# An antibody Fv against a SnoaL-like polyketide cyclase

Target, a SnoaL-like polyketide cyclase from Thiodiazotropha: MQTPSEIVREWFDRVWNNGEAEFIDVGLAECCELTGLTPQPIQSPSDFHQFHQMMNNLFEDIHVEIDHIMESGESCSGVVTVTGTHRQSGRAIQFQSSFFGRIEEGKICHAINLTDYLSVLVQIGALPADAVEKGLAGESAL

Starting Fv: VH: EVQLVESGGGLVQPGGSLRLSCAASGFSVSEFVIHWVRQSPGKGLEWVARINALNNKPRYADSVKGRFTISADTSKNTAYLQMNSLRAEDTAIYYCSRLLGSFSDAIGYWGQGTLVTVSS VL: DIQMTQSPILLSASVGDRVTITCRASQDNGNYLAWYQQRTNGSPRLLIYSDSTLQSGVPSRFSGSRSGTDFTLTISSLQPEDEADYYCQQKYGSRLTFGAGTKVEIK

This is the structural model for those sequences.
């Protein structure tokens, strides 16, 4: 009964905004492929649990706001803004991620994410503010 | 330079209310969470609350939950602590603070403090 | 649910003495510890962060160390201006947890 966009909205709300880790097992297909969140693809709910725990260990106050969302057939795509607090430094973070996802039998089975981790690293002070400029000029940003 | 300046302390009767302000300079309250820490003779230093101004997500110590509300106004670069249903044990110097910004968990900056006295 | 037990509560020493203050965490969670100085009528001031790193502008006679859940602040040669209260602190999630403090007095 839920549309792809309704499924994706519920996913962000329950998994990230409310921190309901148990919903991961409901929302993801048992064999899935989610790229762009970790160096290696997430291929199961168990892999996502590890990622979810890692993010909550590094950040608190994680909140996902959907900026744009579109659907076509079984697919859903959009842009989200993520906010949170980096625990150790007390720095507030805000970054965007885009996604393209496919829904089968009410579950997310495939997704491609483009996540602005470079902005996160600059905001938490792990990289200097001019890291992109320096890197593109051929200089070490570190 | 980073500075935090508290205001709004004073004498208030039990059950009363008071609003504290923390004016920040040298950084934006949207860049770092703002903490309130209080100090009393009976309890020493005690964490009270903190706010992430980007998403308005607060966290509170159990001792103040339901009675205190922390907020922030990014346009004024100021955090606030609304204290309701005040009790004698809330008597303390209230400090506004910010973490250092390194990966250390340390408070790097403290304001001068504002005294709240809850007495009949 | 971490508690910080700080000792001694009161320490009386002479100028030039080596002074040691201890803070014990109730659990070993791997978290960093910070030390603060508070002079009479002043606000707390960061001395040591990340267990042993000296904050900029703090005299080198201050040092910090860690052994398991035991943390030590050392003043190698006590000076008159070091008369103050000293506090340890760790952070757990959103919560900042402080020791009860040590008052250092000059004899």
């Amino acid at each position: 009964m839920q549309t792809p966009s309704e499924i994706v909205r519920e996913w962000f709300d329950r998994v990230w905004n409310n921190g309901e880790a148990e919903f991961i097992d409901v929302g993801l297909a048992e064999c899935c492929e989610l790229t762009g969140l970790t160096p290696q693809p997430i291929q199961s709910p168990s892999d996502f649990h590890q990622f979810h725990q890692m993010m909550n260990n590094l950040f608190e106050d994680i909140h996902v706001e959907i900026d744009h969302i579109m659907e076509s057939g079984e697919s859903c795509s959009g842009v989200v803004t993520v906010t949170g607090t980096h625990r150790q430094s007390g720095r507030a973070i805000q970054f965007q991620s885009s996604f393209f996802g496919r829904i089968e039998e009410g579950k997310i089975c495939h997704a491609i994410n483009l996540t602005d981790y470079l902005s996160v690293l600059v905001q938490i002070g792990a990289l200097p503010a001019d890291a992109v400029e320096k890197g593109l000029a051929g200089e070490s940003a570190l | 330079e980073v500075q935090l300046v508290e205001s709004g302390g004073g004498l208030v009767q039990p059950g009363g209310s008071l609003r504290l302000s923390c004016a920040a300079s040298g950084f934006s309250v949207s860049e770092f969470v703002i903490h309130w820490v209080r100090q009393s003779p009976g309890k020493g230093l005690e964490w009270v609350a903190r706010i992430n101004a980007l998403n308005n997500k607060p966290r509170y110590a159990d001792s103040v939950k339901g009675r205190f509300t922390i907020s922030a106004d990014t346009s004024k670069n100021t955090a606030y602590l609304q204290m309701n249903s005040l009790r004698a044990e809330d008597t303390a110097i209230y400090y506004c603070s910010r973490l250092l910004g390194s990966f250390s968990d340390a408070i790097g900056y403290w304001g001068q403090g504002t005294l709240v006295t809850v007495s009949s | 649910d971490i508690q910080m037990t700080q000792s001694p509560i009161l320490l009386s020493a002479s100028v030039g003495d080596r002074v040691t203050i201890t803070c014990r965490a109730s659990q070993d969670n791997g978290n960093y510890l910070a030390w603060y100085q508070q002079r009479t009528n002043g606000s707390p001031r960061l001395l040591i962060y990340s267990d042993s790193t000296l904050q900029s502008g703090v005299p080198s006679r201050f040092s910090g160390s860690r052994s398991g859940t035991d943390f030590t602040l050392t003043i190698s040669s006590l000076q008159p201006e070091d008369e103050a209260d000293y506090y340890c602190q760790q952070k757990y999630g959103s919560r900042l947890t402080f020791g009860a403090g040590t008052k250092v007095e000059i004899k």

Binder residues carry the prefix H: (heavy chain) or L: (light chain), and target residues have none. Numbering is sequential along each chain and follows no antibody scheme.

The site centred on target residues T83 to Q94, two strand segments joined by the R87–S89 loop. Beside them lay the acidic pair E60 and D61, along with H63, I124 and A126. In the starting model, CDR-H1 made backbone hydrogen bonds to G90 and A92, CDR-H2 covered T83–T85 and the acidic pair, CDR-H3 lay along the loop, and CDR-L3 reached E60 and R87.

All structures and effects described here came from computation, and none was measured in an experiment. Each step was made on the best design so far, called the reference, and compared with it.

## The strands and their connecting loop

Step 1 combined H:L99->F and H:S102->P in CDR-H3. The leucine had rested against S89 and G90, while the serine only grazed Q88 and S89. Our calculations indicated that the pair strongly disfavored complex formation, and it was dropped. No reliable pose emerged. Proline restricts the backbone and removes its amide hydrogen, which may have disturbed CDR-H3, but this step did not separate the two changes.

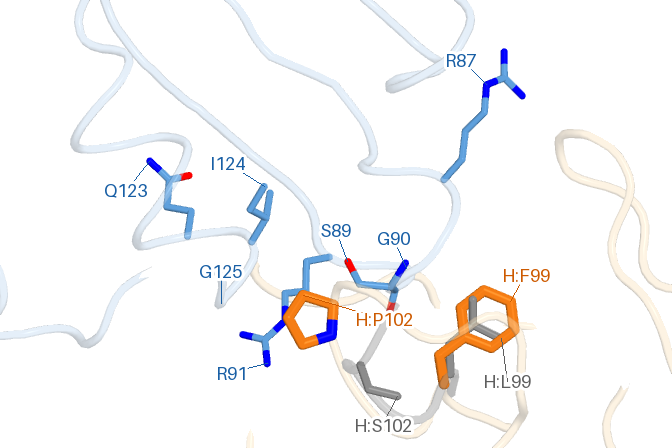
H:L99->F and H:S102->P laid onto the earlier pose near R87, S89, G90 and I124, with old side chains gray, new ones orange and target residues blue. Throughout, dashed lines are the polar contacts of just the one model drawn; the discussion ignores those that don't recur across predictions.

Step 2 made H:E31->Q and H:F32->S in CDR-H1. H:E31 had shared a backbone hydrogen bond with A92, and H:F32 had lain against R91. The variant's affinity was estimated to be far below that of the reference, which was retained. Its position on the target was uncertain. Glutamine could in principle keep a backbone bond, so loss of the aromatic surface beside R91 was the likelier cause, though it was not tested alone.

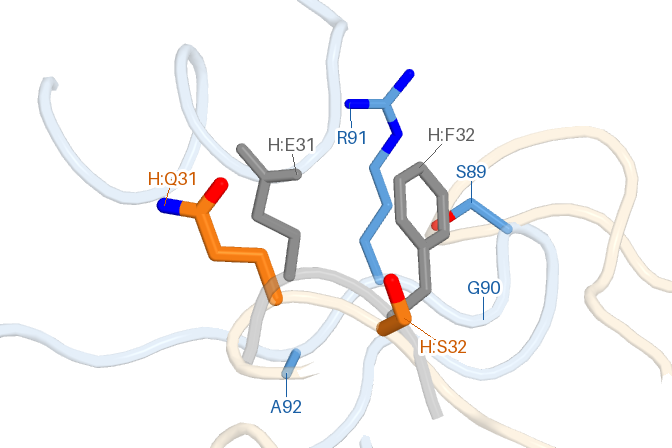
H:E31->Q and H:F32->S laid onto the earlier pose beside S89, G90, R91 and A92.

Step 3 paired H:N55->K with H:L99->F. H:N55 had sat against T83, hydrogen bonding to it and to the D61 backbone, and H:L99 had contacted S89 and G90. According to the prediction, this variant bound far worse than the reference, and it was discarded. No dependable complex was obtained. Lysine cannot both donate and accept hydrogen bonds as an amide does, which may have mattered, although the phenylalanine's share was unknown.

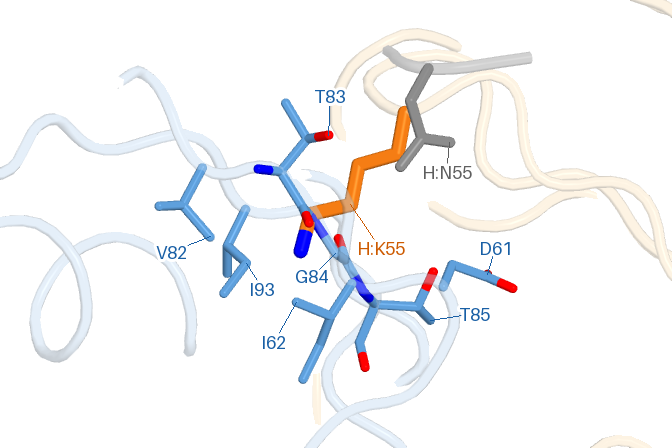
H:N55->K laid onto the earlier pose near D61, T83, G84 and T85.

Step 4 was H:S102->G alone, replacing the serine that skimmed Q88 and S89. Our calculations indicated that the change favored complex formation, and the variant became the reference. H:G102 formed a backbone-to-backbone hydrogen bond with S89. Next door, H:F103 gained contact with A126, while the H:G101 backbone lost its bond to R91. Glycine permits backbone angles that other residues avoid, and it probably let CDR-H3 settle more closely against the target loop.

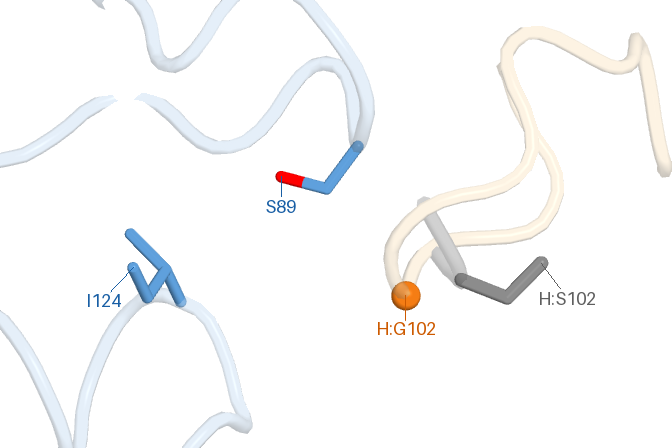
H:S102->G with target residues S89 and I124.

## The flanks around A92, I124 and the acidic pair

Step 5 introduced H:L54->S in CDR-H2, where the leucine had leaned on A92 and I93. Affinity was estimated to be lower than that of the reference, so leucine stayed. The serine hardly reached A92, and the contact between H:F103 and A126 also disappeared. A small polar side chain apparently could not replace the nonpolar cover that leucine gave this strand.

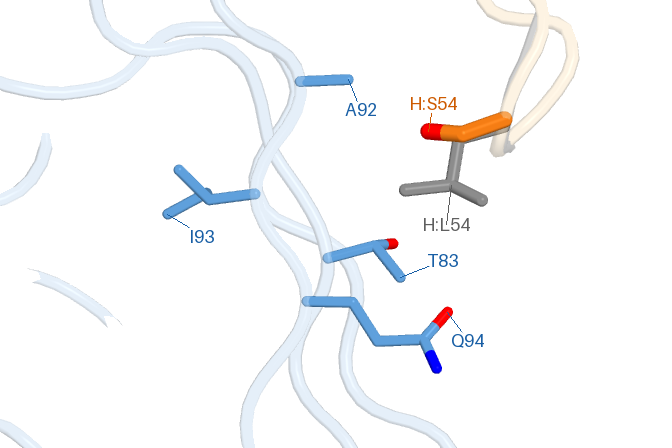
H:L54->S beside T83, A92, I93 and Q94.

Step 6 joined H:F103->S with L:S94->K. The phenylalanine had nestled among H86, Q88, I124 and A126, and the L:S94 backbone had hydrogen bonded to E60. The prediction had this variant binding far worse than the reference, and it was set aside. It could not be placed with confidence. Removing the ring plausibly left that patch of target uncovered, but an effect of the lysine could not be excluded.

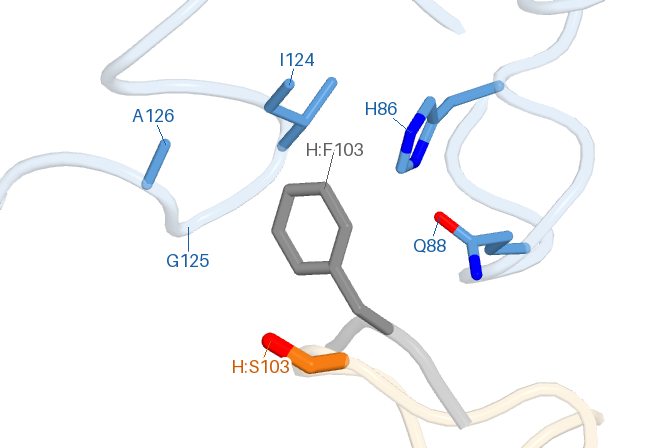
H:F103->S laid onto the earlier pose among H86, Q88, I124 and A126.

Step 7 made H:N52->Y and H:S104->T. H:N52 had hydrogen bonded to T85 and the G84 backbone, whereas H:S104 only brushed Q88. Our calculations indicated that the changes strongly disfavored complex formation, and neither was kept. Without a trustworthy pose, the cause could only be inferred: a tyrosine ring may be too large for a place where a short amide reached the strand.

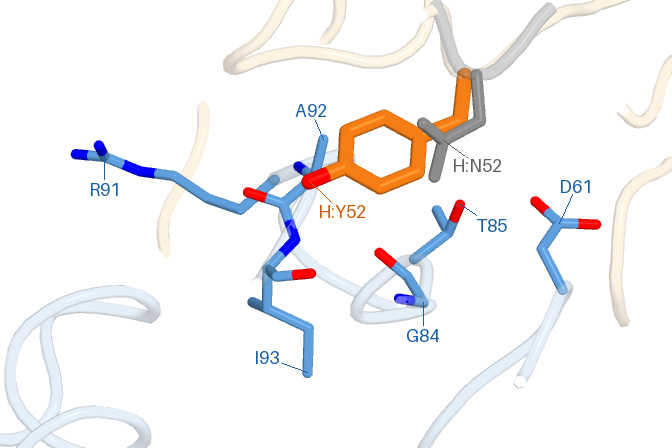
H:N52->Y laid onto the earlier pose near D61, G84, T85 and A92.

Step 8 returned to the leucine over A92 and I93 with H:L54->Q. The estimated affinity was lower than that of the reference, which again stood. Glutamine stayed against A92 and added a hydrogen bond to its backbone, but no longer lay on I93. Polar groups must shed water to enter an interface, and the new bond may not have repaid that cost. Together with step 5, this suggested a preference for nonpolar bulk here.

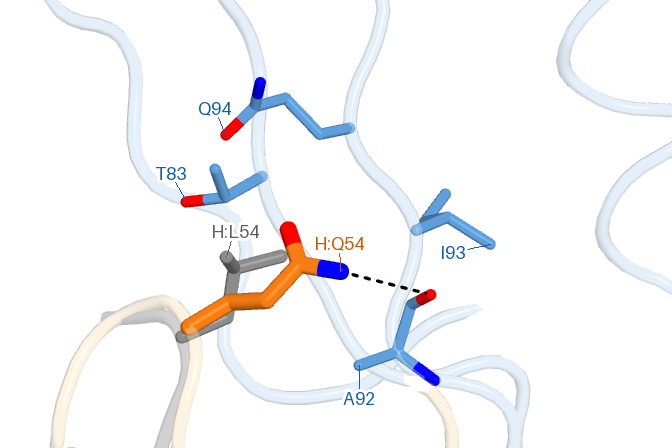
H:L54->Q beside T83, A92, I93 and Q94.

Step 9 combined H:N55->Q and H:R59->K. The asparagine had engaged T83 and the D61 backbone, and the arginine had formed a salt bridge with D61. According to the prediction, the variant bound better than the reference, and both changes were carried forward. H:Q55 kept the hydrogen bonds and the contact with T83, H:K59 kept the salt bridge, and H:L54 lost touch with I93. These contacts did not explain the gain. The same chemistry at a different reach may have fitted better, but neither change could be credited alone.

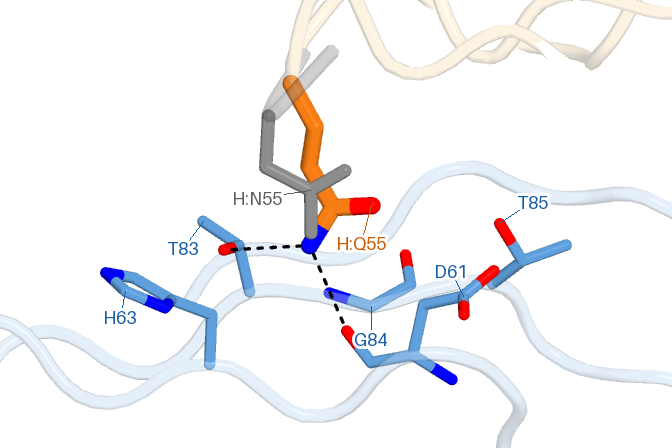
H:N55->Q with D61, H63, T83, G84 and T85.

Step 10 was H:F103->Y, adding a hydroxyl to the ring that met H86, Q88, I124 and A126. Our calculations indicated that it was roughly neutral toward complex formation, and phenylalanine was retained. Tyrosine stayed against H86 and Q88 and bonded to Q88 through its backbone, but gave up I124 and A126. L:K91 regained a salt bridge with E60 seen in the starting model. The polar gains may have offset the lost nonpolar contact.

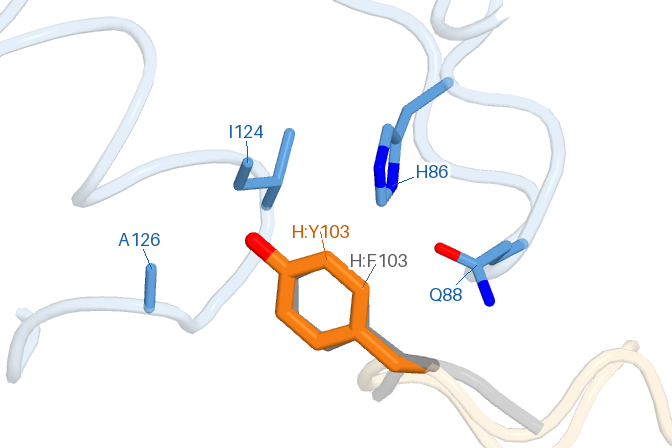
H:F103->Y among H86, Q88, I124 and A126.

## The stretch from T85 to R91

Step 11 made H:V33->Y and H:G101->M. The valine had fitted against T85 and G90, with a backbone hydrogen bond to G90, and the glycine had scarcely met S89. Affinity was estimated to be far lower than that of the reference, and the pair was rejected. The model gave no reliable arrangement. Both changes added bulk where the two backbones ran close together, so crowding was a reasonable guess.

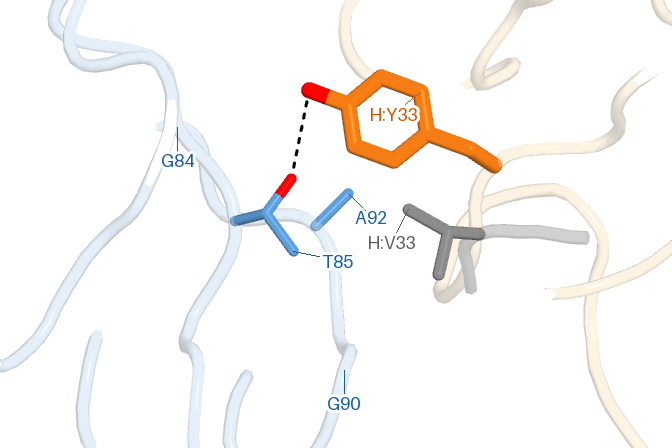
H:V33->Y near G84, T85, G90 and A92.

Step 12 paired H:L99->F with L:K91->H. The leucine had contacted S89 and G90, and the lysine had hydrogen bonded to the R87 backbone. The variant was predicted to bind better than the reference and replaced it. H:F99 covered the same S89–G90 surface, while L:H91 lay against R87 and hydrogen bonded to E60. The rings may have fitted the loop more snugly, though their contributions were not separated. Phenylalanine was evidently acceptable here, so the losses in steps 1 and 3 probably arose from its partner changes or from the earlier background.

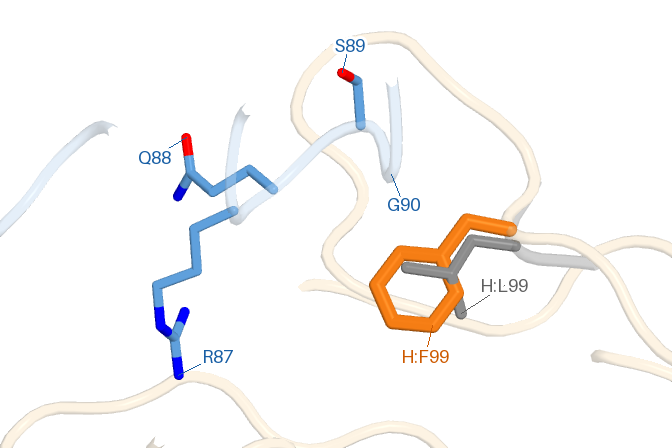
H:L99->F beside R87, Q88, S89 and G90.

Step 13 introduced H:F32->Y and L:G93->Q. H:F32 had rested on R91, and L:G93 had made only glancing contact with R87. Our calculations indicated little effect on complex formation, and the reference was unchanged. Tyrosine kept the R91 contact, the glutamine just reached E60, and the H:E31 backbone gained a hydrogen bond to R91. Either aromatic ring seemed able to serve beside that arginine.

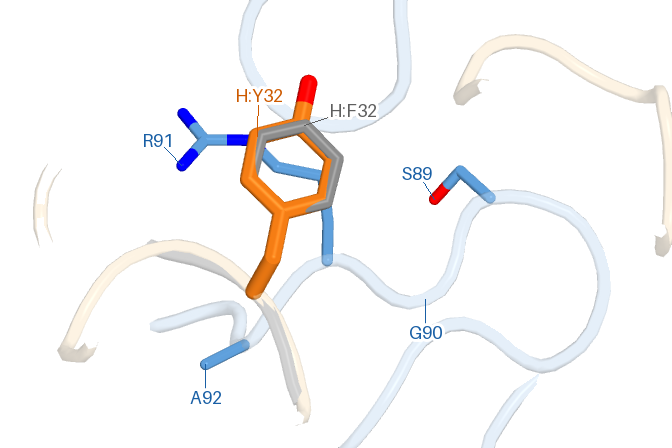
H:F32->Y beside S89, G90, R91 and A92.

## R87, Q88 and the neighbouring strands

Step 14 was H:D105->P in CDR-H3. In the reference, the aspartate formed a salt bridge with R87, lay against Q88 and shared a backbone hydrogen bond with it. The variant's affinity was estimated to be lower, and aspartate was kept. Proline only grazed R87 and Q88. The bond from H:G102 to S89 was lost, as were the contacts of L:H91 with E60 and R87, although H:K59 gained a salt bridge with E60. Lacking both a charge and an amide hydrogen, proline probably removed an anchor that also positioned its neighbours.

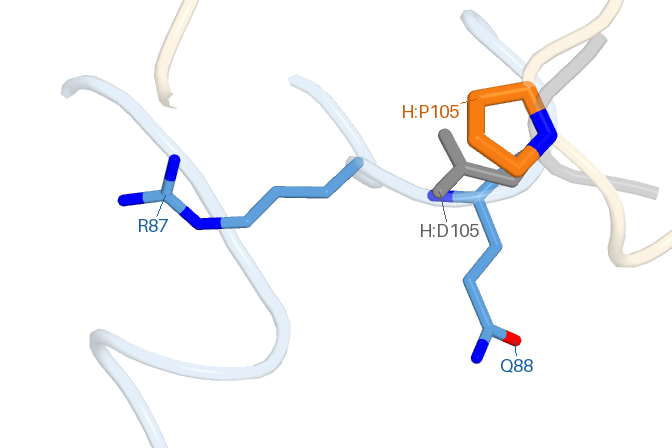
H:D105->P with R87 and Q88.

Step 15 combined H:N52->H and H:D105->N. H:N52 had bonded to T85 and the G84 backbone, and H:D105 had held R87 and Q88. According to the prediction, the variant bound far worse than the reference, and it was not pursued. No convincing pose was found. Histidine may have crowded the strand, as suspected for tyrosine in step 7, and asparagine lacked the charge to pair with R87. Either or both could have been responsible.

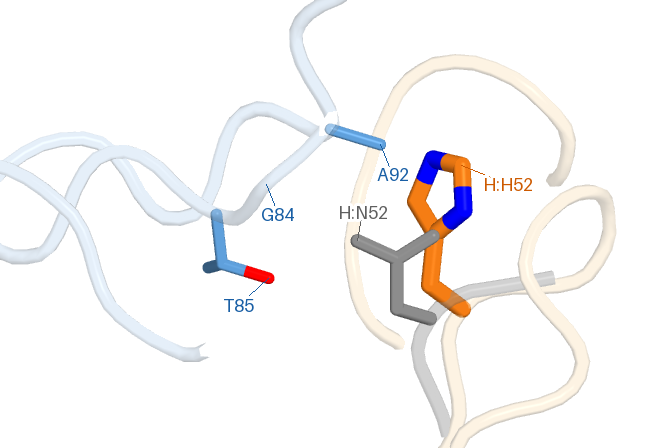
H:N52->H laid onto the earlier pose near G84, T85 and A92.

Step 16 made H:D105->P together with L:N31->T in CDR-L1. The aspartate had engaged R87 and Q88, and the asparagine had been at the edge of contact with R87. Our calculations indicated that the pair disfavored complex formation, so the reference stood. Proline rested on Q88, and threonine made no lasting contact. H:R50 gained a hydrogen bond to T85 and H:K59 a salt bridge with E60. However, H:G102 lost its bond to S89, H:F103 its contact with Q88, and L:H91 its bond to E60. The resemblance to step 14 pointed to the proline.

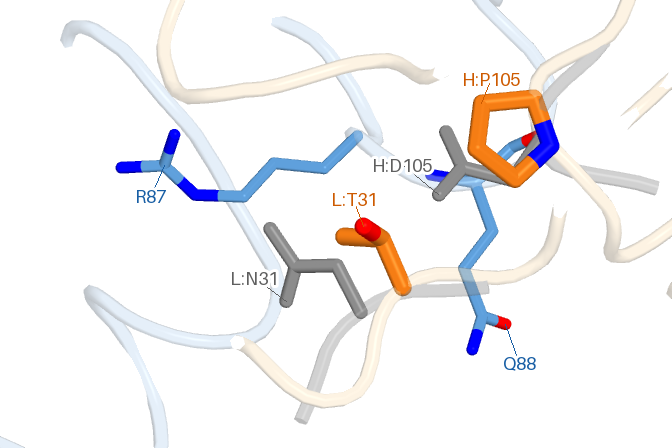
H:D105->P and L:N31->T with R87 and Q88.

Step 17 joined H:S30->M with H:L54->D. The serine had brushed A92, and the leucine had lain against it. Affinity was estimated to be far lower than that of the reference, and the changes were dropped. The pose shifted: H:D54 formed a salt bridge with R91, and the H:M30 backbone bonded to the same arginine. H:F32 left R91 and H:V33 left T85, both now meeting Q88. H:N52 bonded to the S89 backbone, and H:E31 lost its bond to A92. The new charge may have drawn the binder out of register, though it was not tested without the methionine.

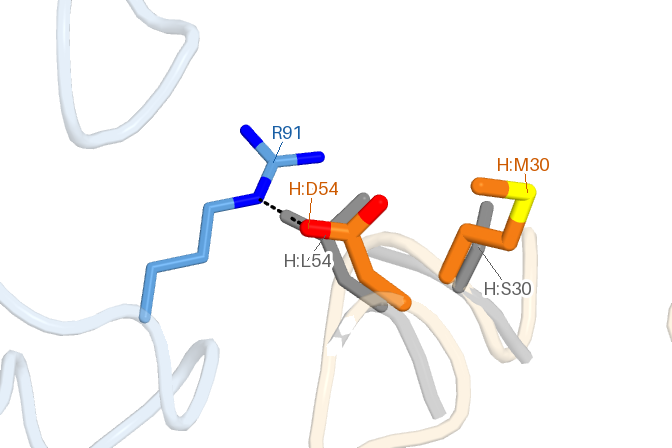
H:L54->D and H:S30->M near R91, with the old binder laid onto the new pose.

## The whole interface

The best design was the one from step 12, carrying H:N55->Q, H:R59->K, H:L99->F, H:S102->G and L:K91->H. It was predicted to bind far better than the starting Fv, and its interface was modelled with confidence.

Final Fv: VH: EVQLVESGGGLVQPGGSLRLSCAASGFSVSEFVIHWVRQSPGKGLEWVARINALQNKPKYADSVKGRFTISADTSKNTAYLQMNSLRAEDTAIYYCSRFLGGFSDAIGYWGQGTLVTVSS VL: DIQMTQSPILLSASVGDRVTITCRASQDNGNYLAWYQQRTNGSPRLLIYSDSTLQSGVPSRFSGSRSGTDFTLTISSLQPEDEADYYCQQHYGSRLTFGAGTKVEIK

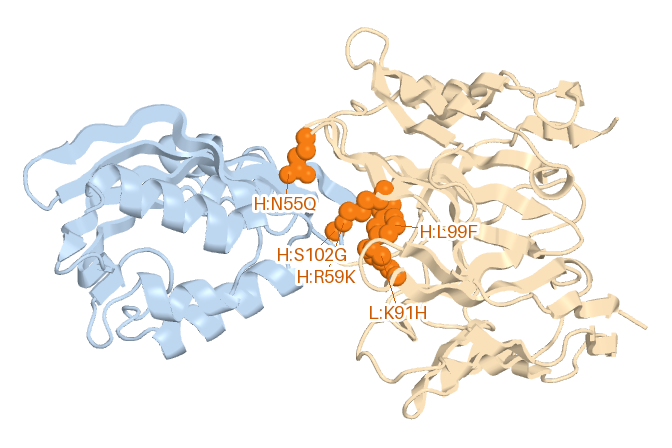
The whole final complex, with the target pale blue, the binder pale orange and the side chains that differ from the start as orange spheres.

The predictions favored a binder whose backbone paired with the target's, through H:E31 to A92, H:V33 to G90, H:G102 to S89 and H:D105 to Q88. Glycine at H:102 was the only gain traced to a single change. Around this core they favored an aromatic ring at H:32 against R91, another at H:103 against H86 and Q88, and nonpolar leucine at H:54 over A92. H:F99 and L:H91 were favored together along the R87–G90 stretch.

The preferred polar groups were amides at H:52 and H:55 facing T83–T85, positive charges at H:50 and H:59 facing the acidic pair, and aspartate at H:105 facing R87.

The calculations argued against polar replacements at H:54 and proline at H:105. With less certainty, because the changes came in pairs, they also argued against rings at H:33 or H:52, bulk at H:101, proline at H:102, lysine at H:55, and serine in place of the rings at H:32 or H:103. An added hydrogen bond or salt bridge did not by itself bring a predicted gain, particularly when the backbone pairing was disturbed.